# Minibinder mutations at a bacterial tRNA-specific adenosine deaminase

The site on this bacterial tRNA-specific adenosine deaminase posed a mixed chemical problem: nonpolar helix surfaces lay beside polar loops and charges of both signs. A binder had to cover the nonpolar patches without burying charged groups unpaired. All structures and binding effects described here were computed, and no binder was made or assayed.

Target sequence: MGIALEQARAAGAAGDVPVGAAIAIDGQLVATGRNRRQATGDPTAHAEIEALRAAARRVGNWRVEGTLYVTQEPCPMCAGALVNARVRRLVYGCDNPKAGAVRTLYAIPTDGRLNHRVEVVGGVRAGECGALLTAFFEALRARKAAARTAGGEAVPPGRHDETDTER

Starting 66-residue minibinder: LVELFRSMSDEQLDELAAAIERAIEENEGRGDPLLDARLWGILPYLKAYQYFGPDDEEAFNDAMSQ

Here is the predicted structure of the unmutated complex.
Amino acid sequence: MGIALEQARAAGAAGDVPVGAAIAIDGQLVATGRNRRQATGDPTAHAEIEALRAAARRVGNWRVEGTLYVTQEPCPMCAGALVNARVRRLVYGCDNPKAGAVRTLYAIPTDGRLNHRVEVVGGVRAGECGALLTAFFEALRARKAAARTAGGEAVPPGRHDETDTER
Amino acid sequence: LVELFRSMSDEQLDELAAAIERAIEENEGRGDPLLDARLWGILPYLKAYQYFGPDDEEAFNDAMSQ
């Protein structure tokens, strides 16, 4: 989980929501990943997807039969991807209330109708994982408040807060 | 959850955040990792809503779907 947290911090520093992942096979670190949706403009550039792709390339096989560590509960896309990759064990930190697909909205990795089941361990270092997320949004809120004070003027027509935010 | 947040004032949202933080502290004594995961999922989600505010729910939804 520590390496996944470092990747989460790196995503936040690059302006993405701070989610990080790591994959270990036979106790050895094989790959890492971090959220890059904002940095790359790629809607599939989640931490889990980056880590799975890197692991598959390193081992030379689409079967990534190890442990995936991720700081936040996987969304439906990533939950399906880790099943497709034959991940043996998923370890995650904090829940994803919007899109969590391990136990929140769906239970994709453990659905018996699928052709592979994943062992799931949630709540691992959840406070550290969640604190990165809260700090990220608090910092954005503080910058937004400071920018309004520093600007001193009414926001002109055509100013686009949505497009100007690092996402 | 968004429907609930939408119905709340800024003061009520701040109070909810404080209540969640208190629940996190209470759970530290119990050692329930799955409750901890849930509380640490909800707290950042609420903070994100507070950042975007009711005026930009589309951007909030986009951010939280990462």

Each mutant was built from and compared with the reference, the best design up to that point, initially the starting binder. Mutations always refer to the binder, and target residues are identified as such.

## The third helix and its neighbours

Under the Leu34Asn, Arg38Pro and Tyr45Gln mutations, interaction with the target was predicted to be disfavoured. In the binder's third helix, Leu34 had rested against target Arg103 and Gly122, Arg38 had paired with target Asp95, and Tyr45 had covered target Pro97 and Lys98. The mutant could not be placed reliably. Lost nonpolar surface, a lost charge and a helix-breaking proline were all plausible causes.

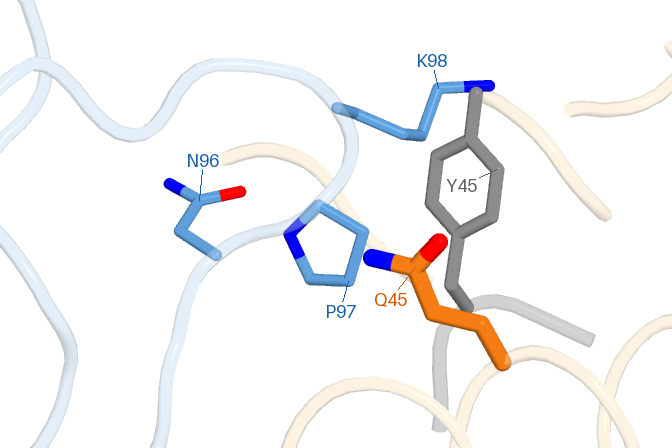
Tyr45Gln beside target Asn96, Pro97 and Lys98, with the old side chain gray, the new one orange and target residues blue. Here and below, any dashes link polar atoms that lie close in one sampled model; the description keeps to bonds found in a majority of the models.

Given Gly41Ala, Tyr45Met and Gln50Met, the model expected diminished binding. Gly41 had grazed target Cys94, Asp95 and Pro97, and Gln50 had grazed target Arg141. Even a methyl group at position 41 may have crowded the target loop, but the mutant's pose was too uncertain to separate this from replacing Tyr45 or Gln50.

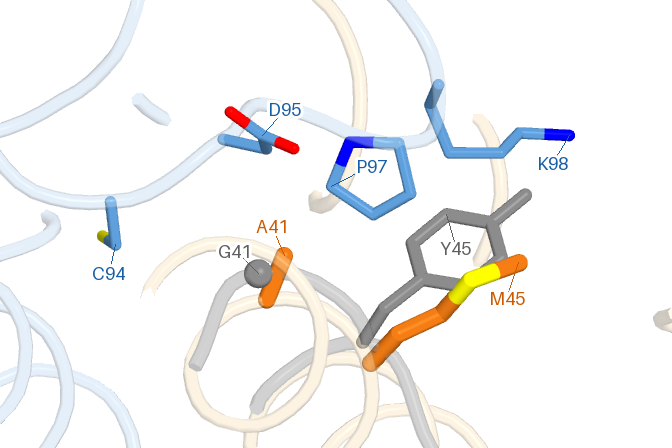
Gly41Ala and Tyr45Met near target Cys94, Asp95, Pro97 and Lys98.

Following Ala19Met, Lys47Ser and Asn61Asp, the complex showed essentially unchanged predicted binding, and the reference was retained. Ser47 gave up the lysine's salt bridge to target Glu138, while Asp61 turned a hydrogen bond with target Lys98 into a salt bridge. The two changes may have offset each other. Position 19 stayed clear of the target.

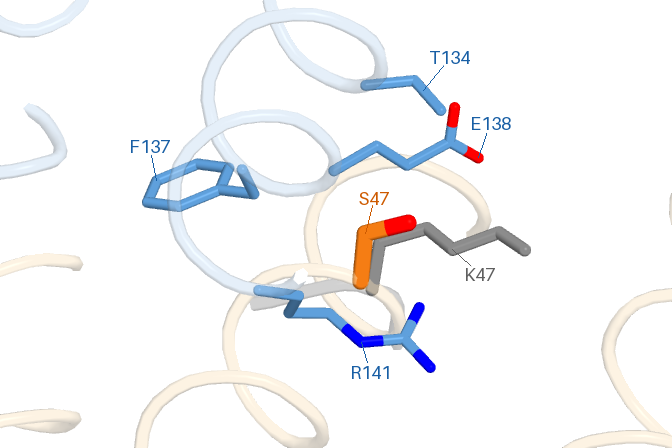
Lys47Ser near target Thr134, Phe137, Glu138 and Arg141.

For the Pro33Met, Leu34Lys and Gly41Arg mutant, the prediction was binding much weaker than the reference, with no dependable pose. Pro33 had lain against target Gly123. Lysine at position 34 probably brought a repelling charge near target Arg103, and arginine would have needed far more room than Gly41.

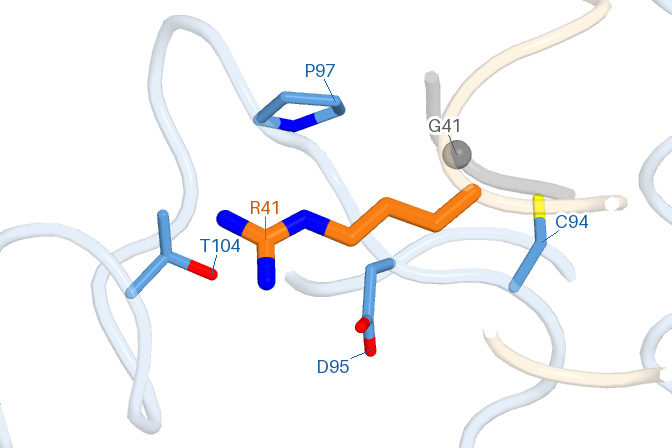
Gly41Arg near target Cys94, Asp95, Pro97 and Thr104.

With Pro33Gln, Gly41Ser and Phe52Asn, the modelled interaction was disfavoured and the binder's position was unresolved. Phe52 had made only glancing contact with target Phe137 and Lys144. Alanine, arginine and serine at position 41 had now each accompanied a loss, suggesting little space there, although none was tried alone.

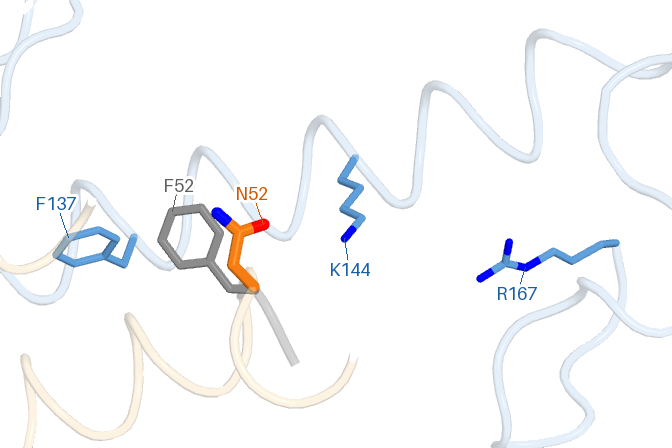
Phe52Asn near target Phe137, Lys144 and Arg167.

## The C-terminus and the central contacts

Given Glu21Arg, Tyr45Met and Gln66Arg, the model expected greatly improved binding, and this mutant became the reference. In the second helix, Arg21 formed a salt bridge to target Glu138, where glutamate had made no lasting contact. Met45 kept the contact with target Pro97, so methionine was evidently tolerable there.

The C-terminal Gln66 had lain against target Val17, Asn35 and Arg37. Arg66 instead lay against target Val19 and His46, formed a salt bridge with target Glu48, and hydrogen-bonded to target Gln72 and the backbone of target Gln72 and Glu73. Its long side chain and cationic, hydrogen-donating tip appeared well matched to this polar pocket. Binder Asp10 also gained a salt bridge to target Arg141, so the improvement could not be assigned to one residue.

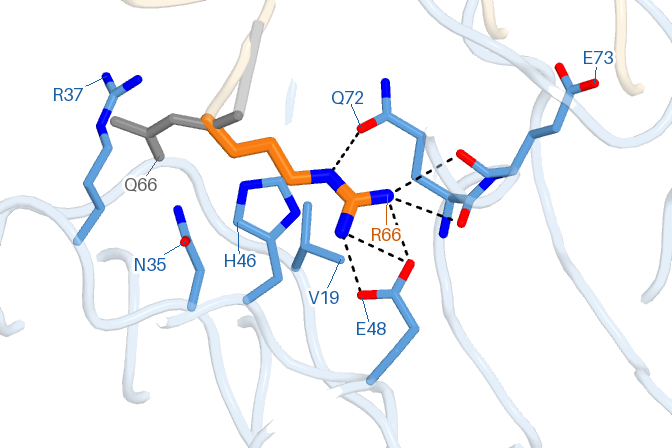
Gln66Arg among target Val19, Asn35, Arg37, His46, Glu48, Gln72 and Glu73.

Following Ile42Arg, Leu43Phe and Asp55Glu, predicted binding was severely impaired, and no credible complex emerged. Ile42 had skimmed target Pro97, Leu43 had met target Thr134, and the loop residue Asp55 had paired with target Lys144. Glutamate preserved that charge, so the added charge and bulk within the helix seemed likelier causes.

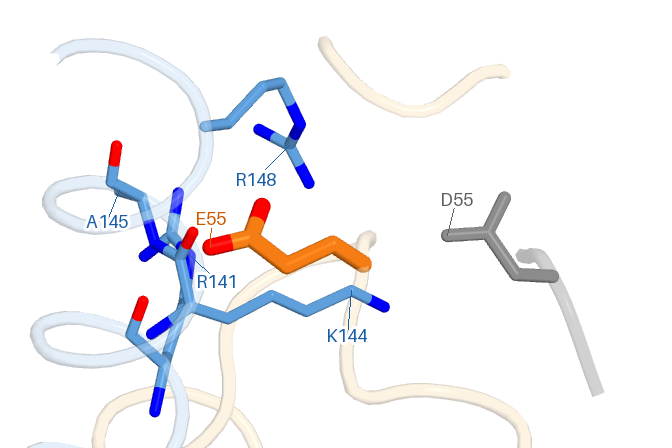
Asp55Glu, overlaid on the earlier design's pose, near target Arg141, Lys144, Ala145 and Arg148.

The Asp36Tyr, Ala37Lys, Gln50Asn and Tyr51Glu mutant was predicted to bind far more weakly than the reference and could not be positioned with confidence. Ala37 had sat against target Cys94, its backbone hydrogen-bonded to that of target Asp95, an approach that lysine might obstruct. Glu51 removed a ring that had covered target Leu140, Arg141 and Lys144. Asp36 had only brushed the target, while Gln50 had touched target Arg141.

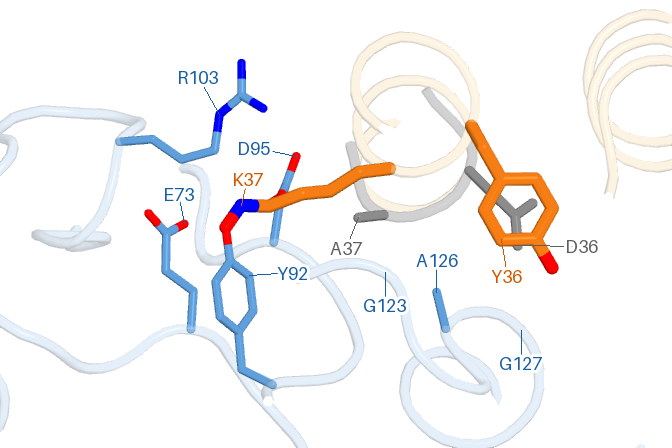
Ala37Lys and Asp36Tyr near target Tyr92, Asp95, Arg103, Ala126 and Gly127.

Under Ala37Ile, Pro44Ala and Arg66Met, the computed interaction was strongly disfavoured, leaving the pose uncertain. Methionine could reproduce neither the salt bridge nor the side-chain hydrogen bonds of Arg66. Isoleucine added bulk at position 37, and alanine offered less surface than Pro44 had presented to target Leu133 and Thr134.

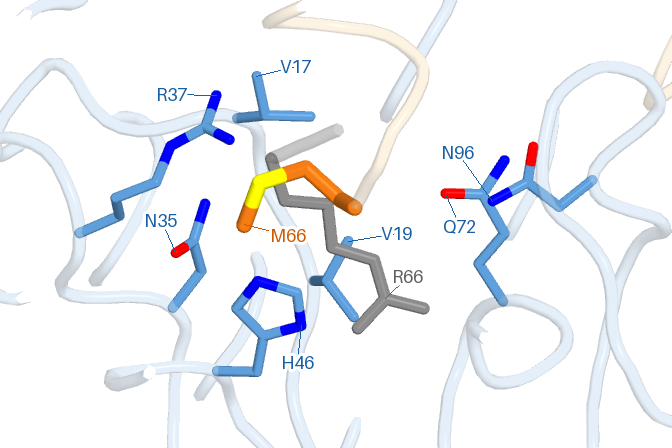
Arg66Met near target Val17, Val19, Asn35, Arg37, His46 and Gln72.

Given Arg21Glu, Ala37Leu, Pro44Gly and Met64Gln, the model expected sharply diminished binding and settled on no reliable arrangement. Glu21 reversed the charge that had paired with target Glu138, Gly44 probably loosened the helix, and Gln64 made a contact with target Lys98 and Phe137 more polar. Leucine, like lysine and isoleucine, may have been too large for position 37.

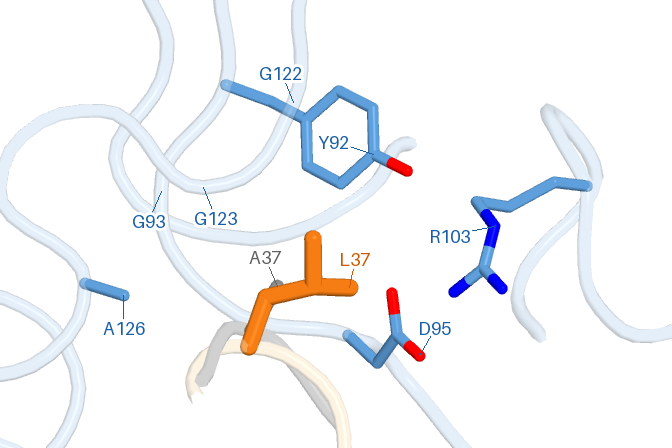
Ala37Leu near target Tyr92, Gly93, Asp95, Arg103 and Gly122.

## The face against the target helix

Following Asp36Gly, Lys47Glu and Phe52Asn, the complex showed greatly impaired predicted binding. Glu47 replaced a salt bridge to target Glu138 with a like-charge approach, Asn52 lost the ring's contact with target Phe137, and Gly36 remained peripheral. Binder Asp10 and Asp14 also lost their salt bridges to target Arg141, and Leu43 left target Thr134, suggesting a disturbance along the whole face.

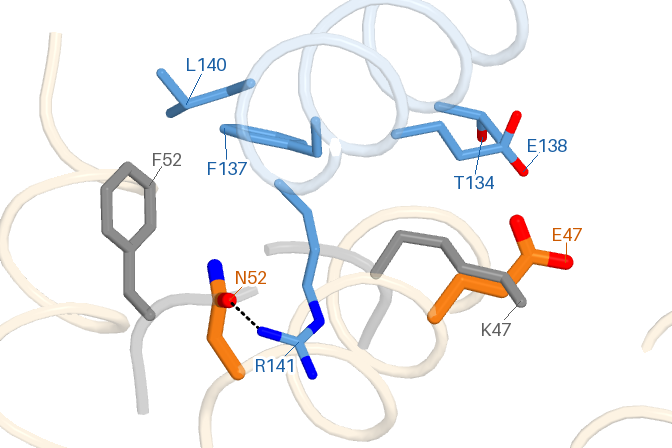
Lys47Glu and Phe52Asn near target Thr134, Phe137, Glu138, Leu140 and Arg141.

For Pro33Arg, Pro44Tyr and Lys47Ala, the prediction was improved binding, and the mutant became the reference. Tyr44 kept the proline's contacts with target Leu133 and Thr134, extended to target Pro97 and Gln72, and hydrogen-bonded to the latter. The ring plausibly filled space that smaller residues left empty. Ala47 touched target Thr134, giving up both the bridge to target Glu138 and a like-charge approach to target Arg141. Arg33, like proline, lay against target Gly123.

Elsewhere, Met45 gained contact with target Lys98. The improvement came despite Asp10 and Asp55 losing salt bridges and Met64 leaving target Phe137.

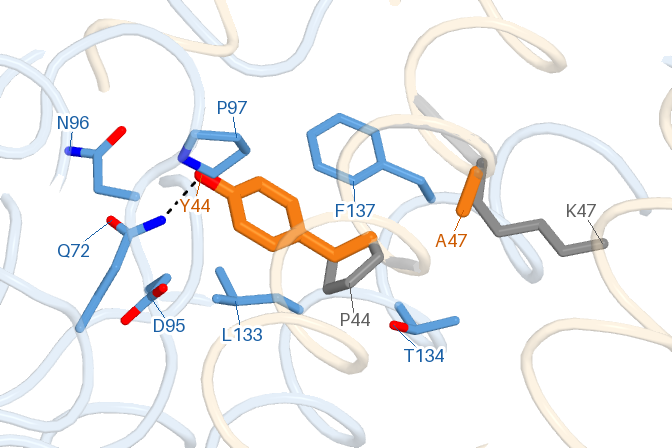
Pro44Tyr and Lys47Ala near target Gln72, Pro97, Leu133, Thr134 and Phe137.

Under Leu1Glu, Glu25Ala, Gln50Met and Asp55Glu, the modelled interaction was favoured, and these mutations were carried into the reference. Only position 50 touched the target, with methionine resting against target Arg141 as glutamine had. Tyr44 shifted from target Gln72 and Thr134 toward target Phe137. These contacts did not clearly explain the gain.

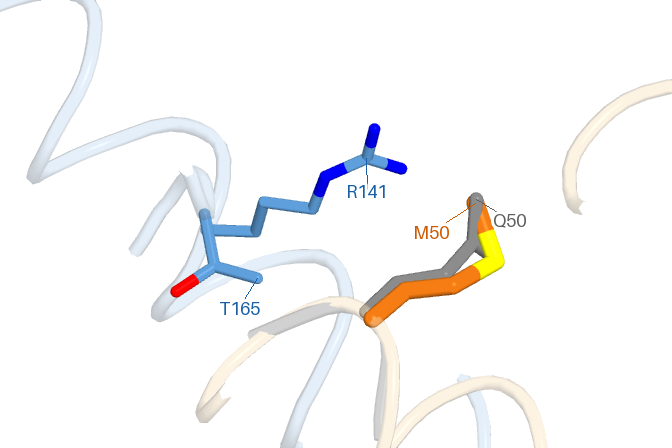
Gln50Met beside target Arg141 and Thr165.

Given Arg21Gln, Trp40Val, Ala47Lys and Arg66Tyr, the model expected greatly diminished binding. Gln21 lost the salt bridge to target Glu138, and Lys47 pairing with that residue did not compensate. Val40 touched target Cys94, Ala126 and Gly130 but left target Gly127 and Ala131, which the broad tryptophan ring had covered. Tyr66 kept only a backbone hydrogen bond to target Arg37, and binder Ser65 lost its bond to target His46.

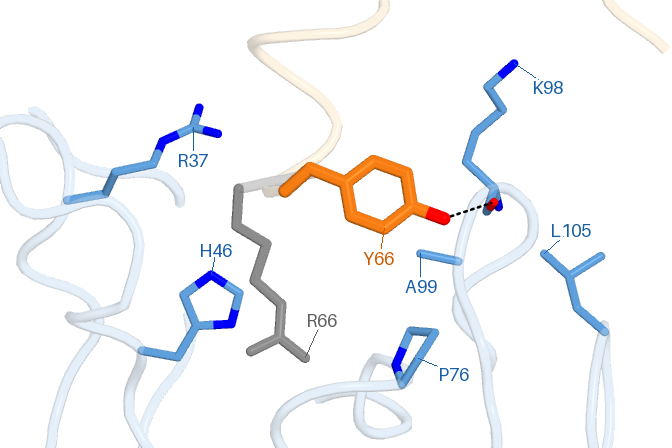
Arg66Tyr near target Arg37, His46, Pro76 and Lys98, with the old binder overlaid on the new pose.

## The start of the third helix and the loop beyond it

Following Arg33His, Gly53Ala and Pro54Ser, predicted binding was impaired. His33 still met target Gly123, and the two loop positions stayed off the target, so the contacts offered no explanation. Replacing glycine and proline may have altered the binder's own turn.

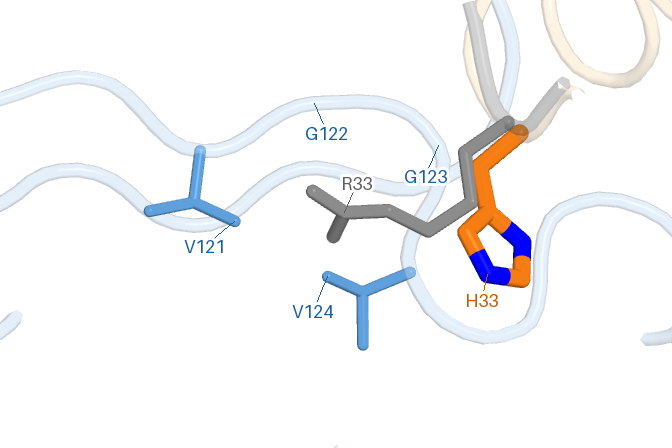
Arg33His beside target Val121, Gly122, Gly123 and Val124.

The Val2Asn, Arg33Tyr, Arg38Ile and Gly53Gln mutant was predicted to bind much more weakly than the reference, without a trustworthy pose. Isoleucine could not replace the salt bridge from Arg38 to target Asp95, and the turn again lost its glycine. Arg33 had contacted target Gly123, and Val2 had merely grazed target Lys98.

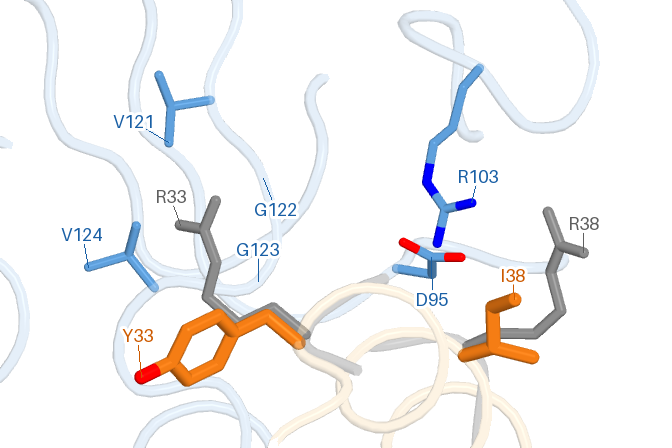
Arg33Tyr and Arg38Ile near target Asp95, Arg103, Gly122 and Gly123.

Under Asp36Leu, Arg38Lys, Leu43Phe and Ala59Val, the computed interaction was strongly disfavoured. Lys38 kept the positive charge but lost the salt bridge to target Asp95, suggesting that arginine's reach or geometry mattered. Phe43 still met target Thr134, Leu36 remained marginal, and Val59 stayed off the target. A new salt bridge from binder Glu55 to target Lys144 did not make up the loss.

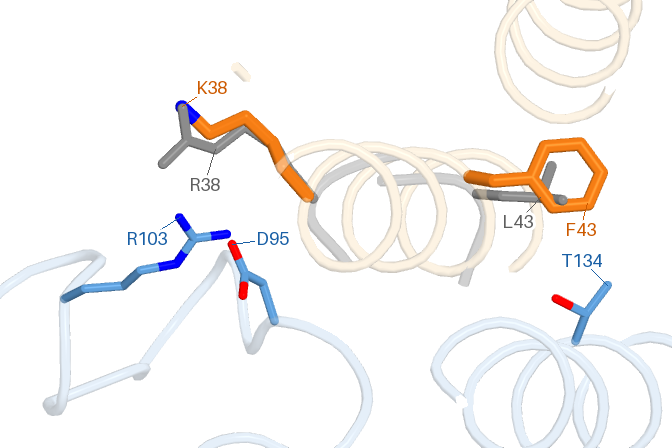
Arg38Lys and Leu43Phe near target Asp95, Arg103 and Thr134.

## The interface as a whole

The best design was the reference established by Leu1Glu, Glu25Ala, Gln50Met and Asp55Glu, which also carried Glu21Arg, Pro33Arg, Pro44Tyr, Tyr45Met, Lys47Ala and Gln66Arg. It was predicted to bind far better than the starting binder, with a confidently modelled interface.

Final sequence: EVELFRSMSDEQLDELAAAIRRAIAENEGRGDRLLDARLWGILYMLAAYMYFGPEDEEAFNDAMSR

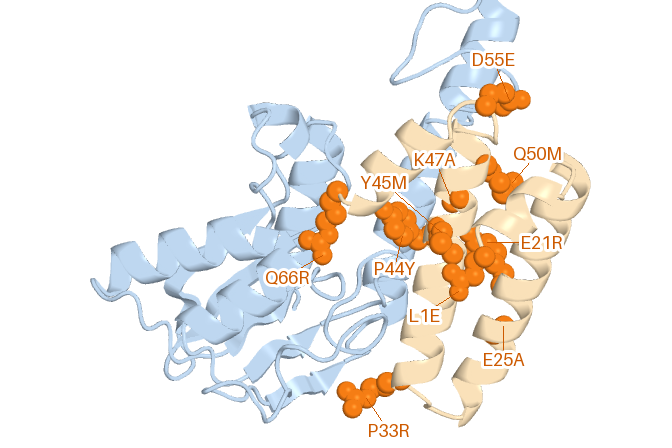
The whole final complex, with the target pale blue, the binder pale orange and side chains that differ from the start as orange spheres.

Because mutations were always combined, the preferences at individual positions remained inferences. The predictions favoured arginine at binder positions 21, 38 and 66, paired with target Glu138, Asp95 and Glu48 respectively, alongside Asp14 opposite target Arg141. Along the third helix they favoured broad nonpolar surfaces: Trp40 over the target's small helical residues, Tyr44 against target Leu133 and Phe137, and Tyr51 and Phe52 around that same phenylalanine. Leu34 suited target Arg103 and Gly122, while Met45 and Met64 suited target Pro97 and Lys98.

Where the binder approached the target's Cys94–Pro97 loop, the predictions favoured keeping Ala37 and Gly41 small. They argued against larger residues there, phenylalanine at position 43, acidic side chains at 21 or 47 facing target Glu138, and an uncharged replacement for Arg66.